The target is a LytR/AlgR family response regulator transcription factor from Neolewinella maritima, and the sequence used may represent a single domain of it. Its site consists of strands and adjoining loops, with hydrophobic side chains set among charged and polar ones.

Target sequence: MHYHTHSPAAASAAAATLPLTRPLDDRIFINQRNRMIRVLLRDIQYIEAQRAYCLIVTEHRTYTLSISLGKLAEQLPPQRLIRIHRSYLVNPAAVSEISDGCVVVGDRCLPVSKANRSLMRAQIRLIS

The starting design, an 83-residue minibinder: DSLDRPVPFAEARFEHLSRLYEEQGKGNPEVDAAYAEGKAVMKELLDLVASGKLSSAQRRKALKLIAKIVDLVVEAKEAIDRQ

This is the structural model for those sequences.
């Protein structure tokens, strides 16, 4: 057994696929009626929990997924959406204003729970 | 930054709370309470914005009231789910 058991060609092939073996962190694919539909994270304004499912709200349309908000959050690229409430994840890029107990997204005001205020503030740059 | 858009959003959420109450939750103490509070919060919001321009403090209060309406919808939905 030698330290060079894998050839340069094999290493080259592995290197060529290396970016494709890590999940892209700017998008997700969701199952809609047996099709995997691309949703770009930058297009998401927020995600709202409904009992047994979630609504992914973008500027142009809303997608429904039959999974809990917690399960969806586990599958999202890290640090792209922020938990602000037990029922809401928000895209910080879509937030136009942060106020006491809420964030403004488009023409909506979404609640920030007391438990999540410090976590939210730790994830954004606030200039004093 | 007026509240011309967030206030209509709050009104739509309050209508949703009203439908949850009327169609699914009437008689459930948690839903009854959420709806009663929603009515009071909505009245306070509309009274606050009726005077026209808001001070910075009044605007922050209005946004907090709007967020409360949204939170009450969540509470009512959860209470109905537990029925």
């Amino acid at each position: 057994m030698h330290y060079h058991t894998h050839s340069p060609a094999a290493a080259s092939a592995a290197a060529a696929t290396l970016p494709l073996t890590r999940p892209l962190d700017d998008r997700i694919f969701i199952n809609q009626r047996n099709r995997m539909i691309r949703v770009l994270l930058r297009d998401i304004q927020y995600i709202e929990a409904q009992r047994a499912y979630c609504l992914i709200v973008t500027e142009h349309r809303t997608y429904t997924l039959s999974i809990s908000l917690g399960k969806l959050a586990e599958q999202l690229p890290p640090q792209r959406l922020i938990r602000i409430h037990r029922s809401y994840l928000v895209n910080p890029a879509a937030v136009s204003e942060i106020s006491d107990g809420c964030v403004v997204v488009g023409d909506r005001c979404l609640p920030v729970s007391k438990a999540n205020r410090s976590l939210m503030r730790a994830q954004i740059r606030l200039i004093s | 930054d007026s509240l011309d858009r967030p206030v209509p959003f709050a009104e739509a959420r309050f209508e949703h709370l009203s439908r949850l109450y009327e169609e699914q939750g009437k008689g459930n103490p948690e839903v009854d309470a959420a709806y009663a509070e929603g009515k009071a919060v909505m009245k306070e919001l509309l009274d606050l914005v009726a005077s026209g321009k808001l001070s910075s403090a009044q605007r922050r209060k209005a946004l907090k009231l709007i967020a409360k309406i949204v939170d009450l919808v969540v509470e009512a939905k959860e209470a109905i789910d537990r029925q």

Binder helix 3 runs across the site, from target Glu97, over Val104, Cys109, Pro111 and Tyr88, to Arg86 and Arg51. Helix 1 meets target Asp107, Arg108, Cys109, Tyr88 and Glu48. Each candidate makes one substitution in the running best, initially the starting design, and is compared with it. All structures and effects on binding are estimates from a structure prediction model, presumably reasonable but not measured.

## Candidate 1: K77R

K77R, in helix 3, ranks about level with the starting design. Lysine forms a salt bridge with target Glu48 and a hydrogen bond to Gln50; arginine retains only the latter. Binder Arg13 also loses its hydrogen bond to target Tyr88, at no apparent cost.

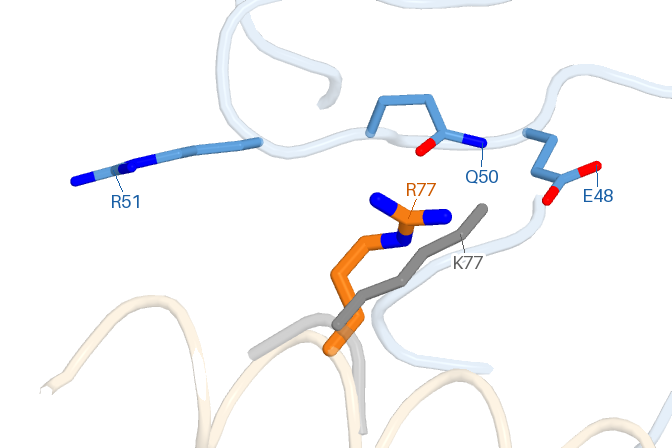
K77R beside target Glu48, Gln50 and Arg51, with the old side chain gray, the new one orange and target residues blue. The close-ups each come from a single predicted structure, whose polar contacts are dashed; the discussion ignores those that don't recur across predictions.

## Candidate 2: D81E

With D81E, predicted affinity is essentially unchanged. Both acids lie against target Arg51 at the end of helix 3, so the extra methylene seems to add little. The links from binder Arg13 to target Tyr88 and from binder Lys77 to target Glu48 lapse.

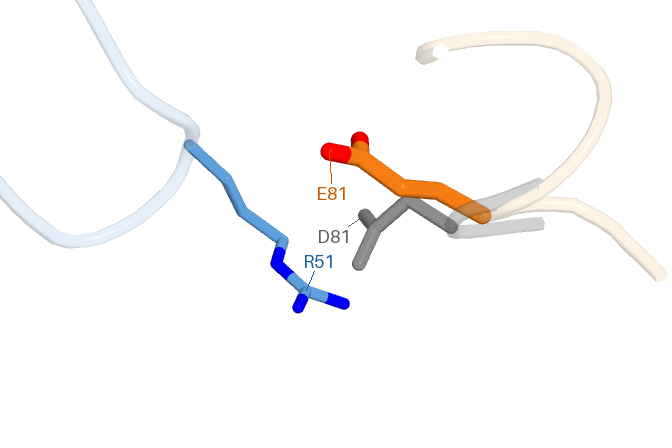
D81E with target Arg51.

## Candidate 3: I80L

I80L also ranks about the same. Isoleucine only grazes target Arg51 and leucine makes no consistent contact, suggesting a peripheral position. Nearby, binder Asp81 gains a salt bridge with Arg51 and binder Glu78 settles against target Arg86, without evident benefit.

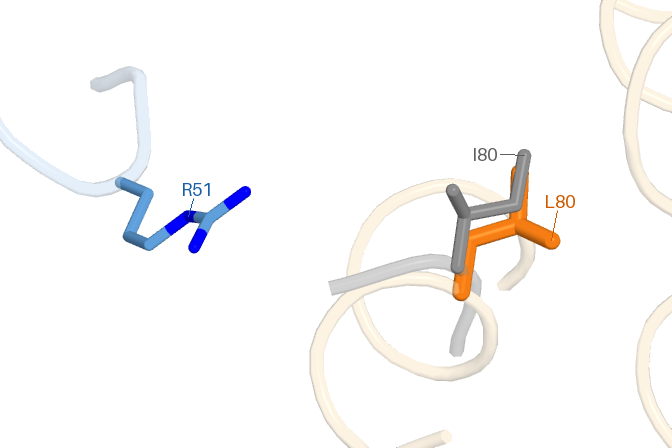
I80L near target Arg51.

## Candidate 4: R59K

R59K is predicted to bind far more weakly. Arg59, in helix 3, forms a salt bridge with target Glu97, whereas the lysine variant cannot be placed confidently on the target. Since charge is conserved, arginine's reach and forked guanidinium group may be what matters.

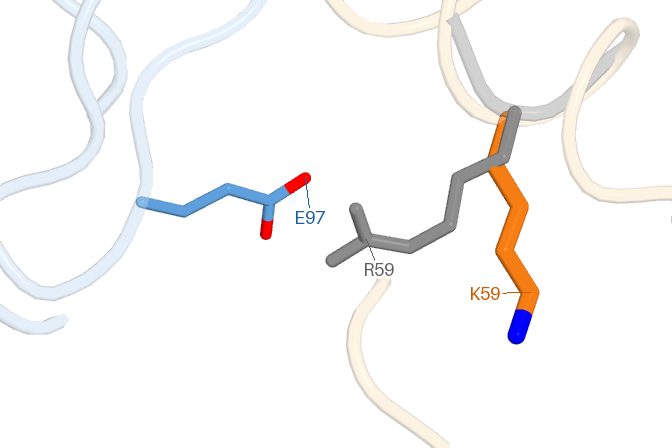
R59K, laid onto the earlier design's pose, with target Glu97.

## Candidate 5: A67M

A67M ranks far worse. Ala67 rests on target Pro111 midway along helix 3, and with methionine no reliable binding mode emerges. The helix probably lies too close to the target here to admit a long side chain.

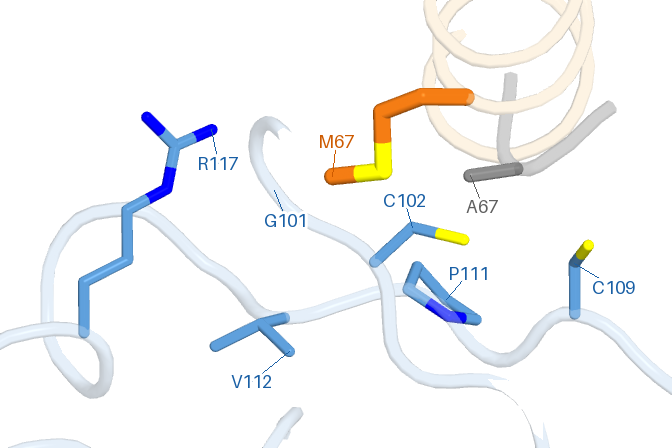
A67M among target Gly101, Cys102, Cys109, Pro111, Val112 and Arg117.

## Candidate 6: F9Y

F9Y, in helix 1, leaves the ranking about where it was. Phenylalanine lies on target Arg108 and Cys109, tyrosine on Arg108 alone. Elsewhere, contacts with target Arg86 and Arg51 are gained and others with Asp107 and Glu48 are lost, perhaps offsetting one another.

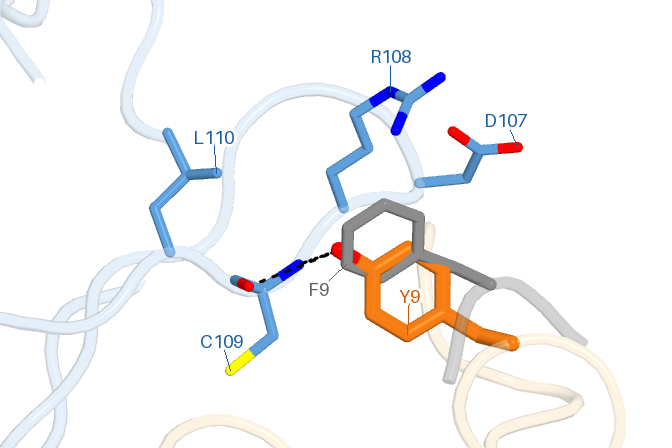
F9Y with target Asp107, Arg108, Cys109 and Leu110.

## Candidate 7: R60A

R60A is expected to reduce affinity. Either residue at this helix 3 position merely brushes target Ser99, and the Arg13 hydrogen bond to target Tyr88, lost here, was also lost harmlessly before. The contacts do not explain the decline.

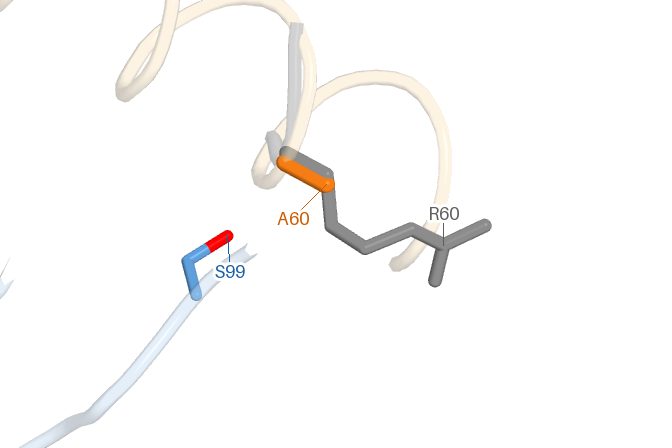
R60A near target Ser99.

## Candidate 8: R13K

R13K, in helix 1, ranks better and becomes the running best. Lysine keeps arginine's salt bridge with target Glu48 but gives up the hydrogen bond to Tyr88, while binder Asp81 gains a salt bridge with target Arg51. That bridge has appeared before without benefit, so the cause of the gain is uncertain.

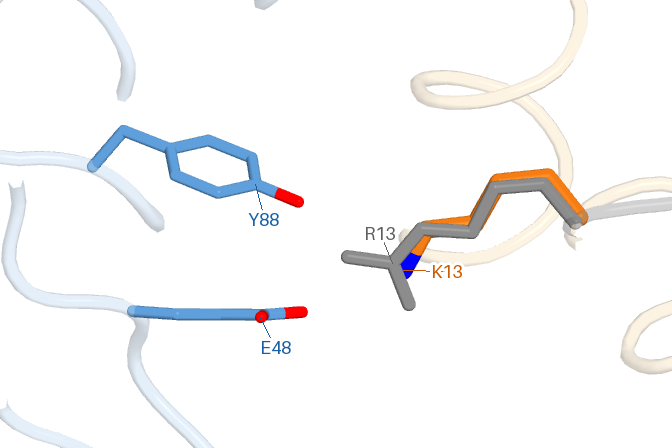
R13K with target Glu48 and Tyr88.

## Candidate 9: K77R

Repeated alongside Lys13, K77R again makes little difference to the ranking. Arginine trades lysine's links to target Glu48 and Gln50 for a hydrogen bond to the backbone of target Ala49. This polar patch appears to accept either basic residue.

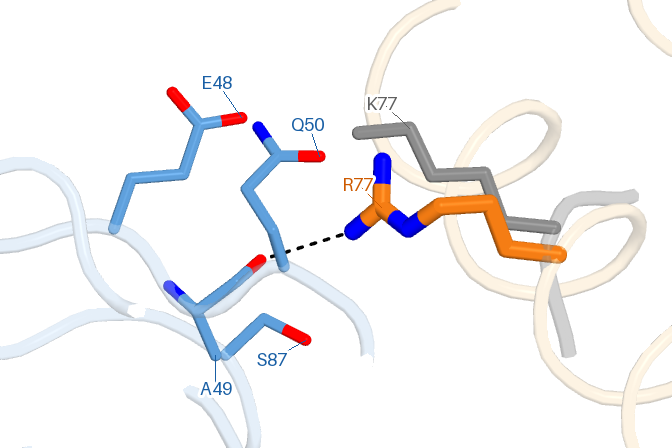
K77R with target Glu48, Ala49, Gln50 and Ser87.

## Candidate 10: E78D

The E78D variant is expected to be a weaker binder. Both acids form a salt bridge from helix 3 to target Arg86, so no lost contact accounts for this. The shorter aspartate may pair less comfortably, and it generally favors helices less than glutamate.

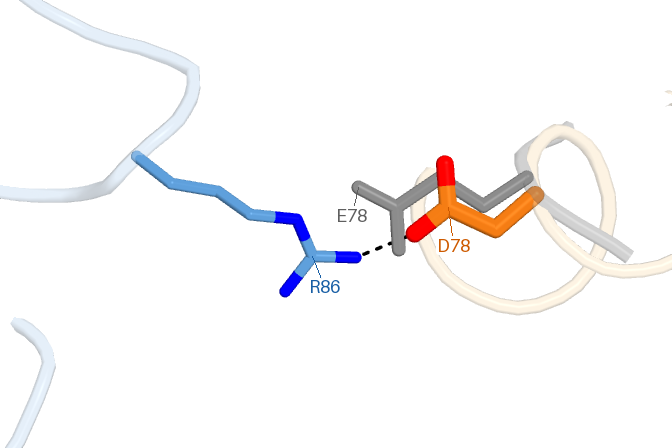
E78D with target Arg86.

## Candidate 11: A67E

A67E is predicted to bind much more weakly. Replacing the alanine on target Pro111 again leaves the complex without a dependable arrangement. Glutamate may pay for burying a charge, but the similar result with uncharged methionine points to size as the shared problem.

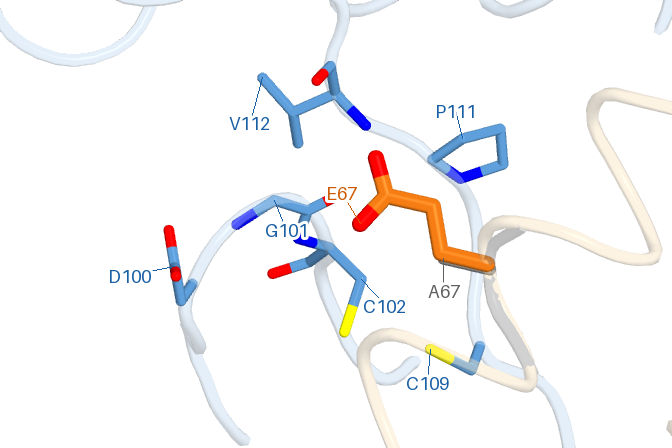
A67E, laid onto the earlier design's pose, among target Asp100, Gly101, Cys102, Cys109, Pro111 and Val112.

## Candidate 12: F9S

F9S ranks worse. Serine forms a hydrogen bond to target Arg108 but gives up the ring's packing on Arg108 and Cys109. Neither this bond nor added packing of binder Lys64 on target Asp100 seems to compensate for the lost aromatic surface.

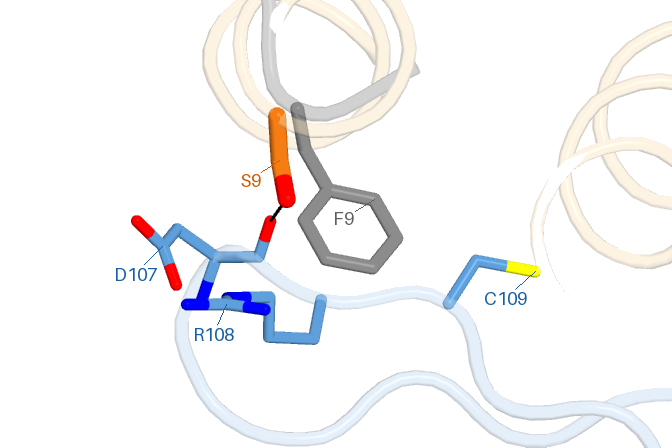
F9S with target Asp107, Arg108 and Cys109.

## Candidate 13: F9Y

On the Lys13 design, F9Y has no clear effect on predicted affinity. This time tyrosine covers both target Arg108 and Cys109, as phenylalanine does. Taken with the serine result, this suggests that the ring is useful and the hydroxyl merely tolerated.

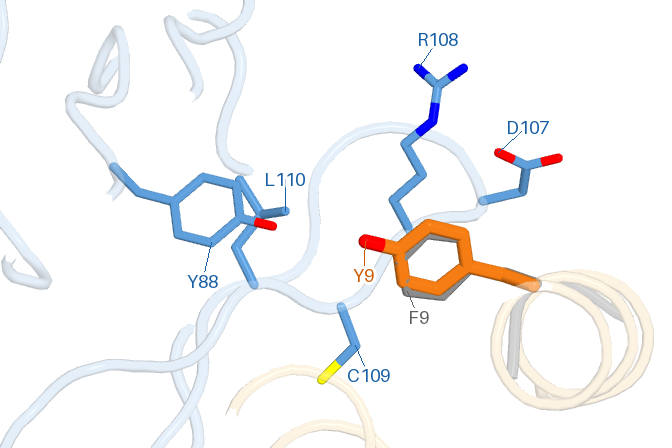
F9Y with target Tyr88, Asp107, Arg108, Cys109 and Leu110.

## Candidate 14: P6L

P6L is expected to enhance affinity greatly, and it is carried forward. Proline hardly reaches target Asp107, whereas leucine extends from helix 1 onto Val104, Asp107, Arg108 and Cys109. Covering this partly hydrophobic surface plausibly outweighs the lost contacts of binder Lys13 with target Glu48 and binder Leu63 with target Cys109. Removing proline may also steady the helix.

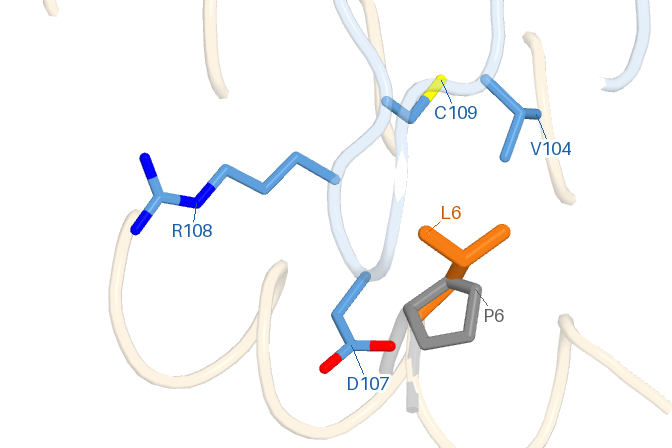
P6L with target Val104, Asp107, Arg108 and Cys109.

## Candidate 15: K64R

K64R ranks on a par with the running best. Lysine's salt bridge from helix 3 to target Asp100 gives way to simple packing by arginine, so the exact pairing appears unimportant.

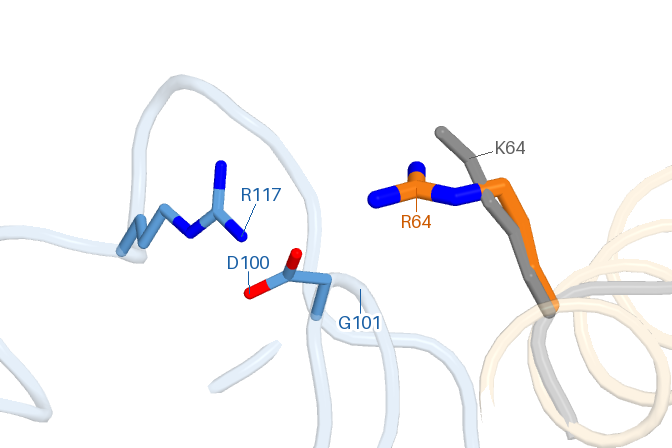
K64R with target Asp100, Gly101 and Arg117.

## Candidate 16: L63K

L63K is predicted to be a far weaker binder. Leu63, in helix 3, touches target Ser99 in the running best and lay on Val104 and Cys109 at the start. With lysine, the binder's placement becomes uncertain, probably because a charged group suits this largely nonpolar spot poorly.

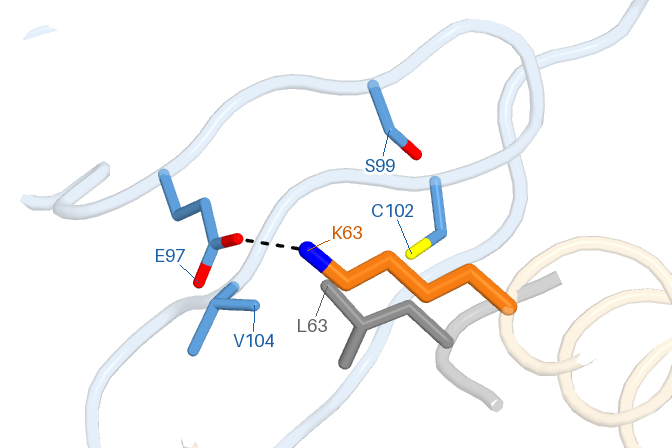
L63K with target Glu97, Ser99, Cys102 and Val104.

## Candidate 17: D1S

D1S is predicted to bind more tightly and becomes the running best. The aspartate in the N-terminal loop has no stable contact, while serine forms a hydrogen bond to target Asp107 and may relieve repulsion between the acids. Binder Lys13 regains target Glu48 and binder Leu63 regains target Cys109, although Leu6 leaves target Val104 and Cys109.

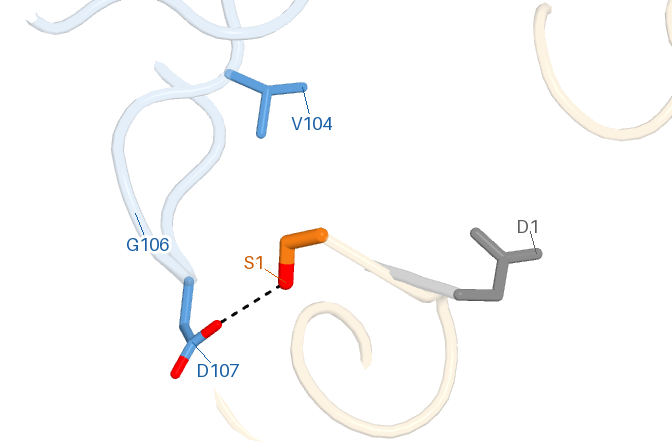
D1S, with the old binder laid onto the new pose, near target Val104, Gly106 and Asp107.

## Candidate 18: R5K

R5K, in helix 1, leaves expected affinity much the same. Arginine lies against target Asp107 and forms a salt bridge with it; lysine keeps only the packing. Binder Lys13 also loses its bridge to target Glu48, suggesting that neither pair is essential.

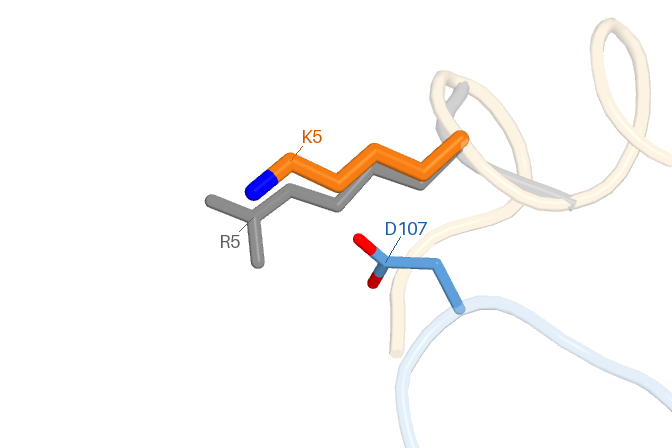
R5K with target Asp107.

## Candidate 19: R59A

R59A ranks far worse. Alanine abandons the salt bridge with target Glu97 and finds no other partner. Binder Ser1 and Arg5 lose their polar bonds to target Asp107, and binder Leu63 leaves target Cys109, though Leu6 regains target Val104. Together with R59K, this suggests that arginine anchors the wider interface.

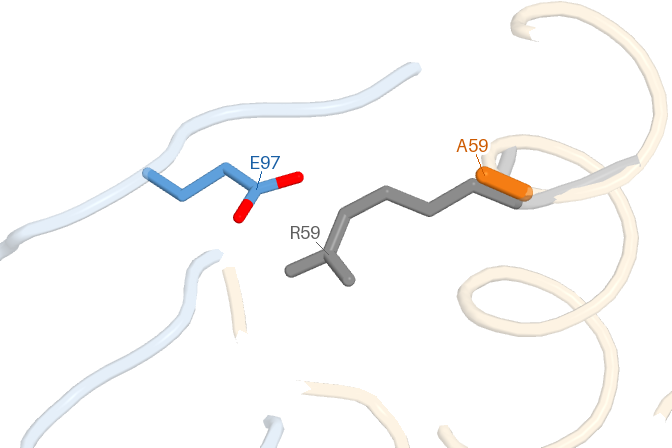
R59A with target Glu97.

## What the predictions favor

The best design overall is candidate 17, which combines R13K, P6L and D1S. It ranks far better than the starting design, and its interface is predicted with confidence.

Final sequence: SSLDRLVPFAEAKFEHLSRLYEEQGKGNPEVDAAYAEGKAVMKELLDLVASGKLSSAQRRKALKLIAKIVDLVVEAKEAIDRQ

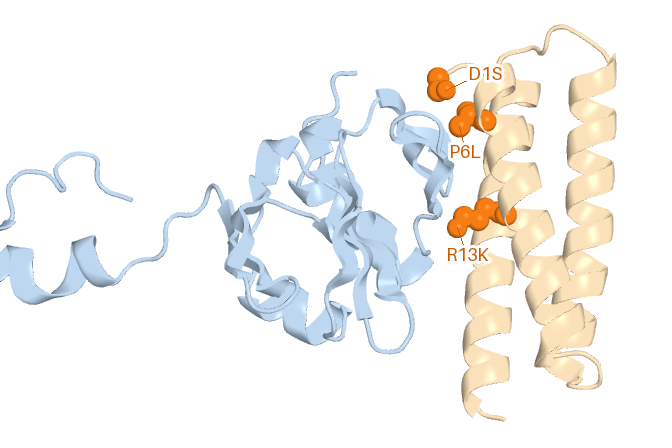
The final complex, with the target pale blue, the binder pale orange and the side chains changed by D1S, P6L and R13K as orange spheres.

Helix 3 appears to carry the interface. The predictions favor arginine at binder position 59 against target Glu97, leucine at 63 over Val104 and Cys109, and a small residue such as alanine at 67 against Pro111. They also prefer arginine to alanine at 60, for unclear reasons, and glutamate to aspartate at 78, facing target Arg86. Binder Ile66, Val70, Asp71 and Val74 continue the contact across target Cys109, Pro111, Tyr88, His85 and Ser87, but remain untested.

The predicted gains come from the binder's N-terminal region: leucine at 6 against target Asp107 and Arg108, serine at 1 beside Asp107, and lysine at 13 opposite Glu48. Position 9 favors an aromatic ring over target Arg108 and Cys109. Positions 5, 64, 77, 80 and 81 tolerate the conservative substitutions tried.

The predictions argue most strongly against bulk at 67, a charged residue such as lysine at 63, and replacing Arg59, even with lysine.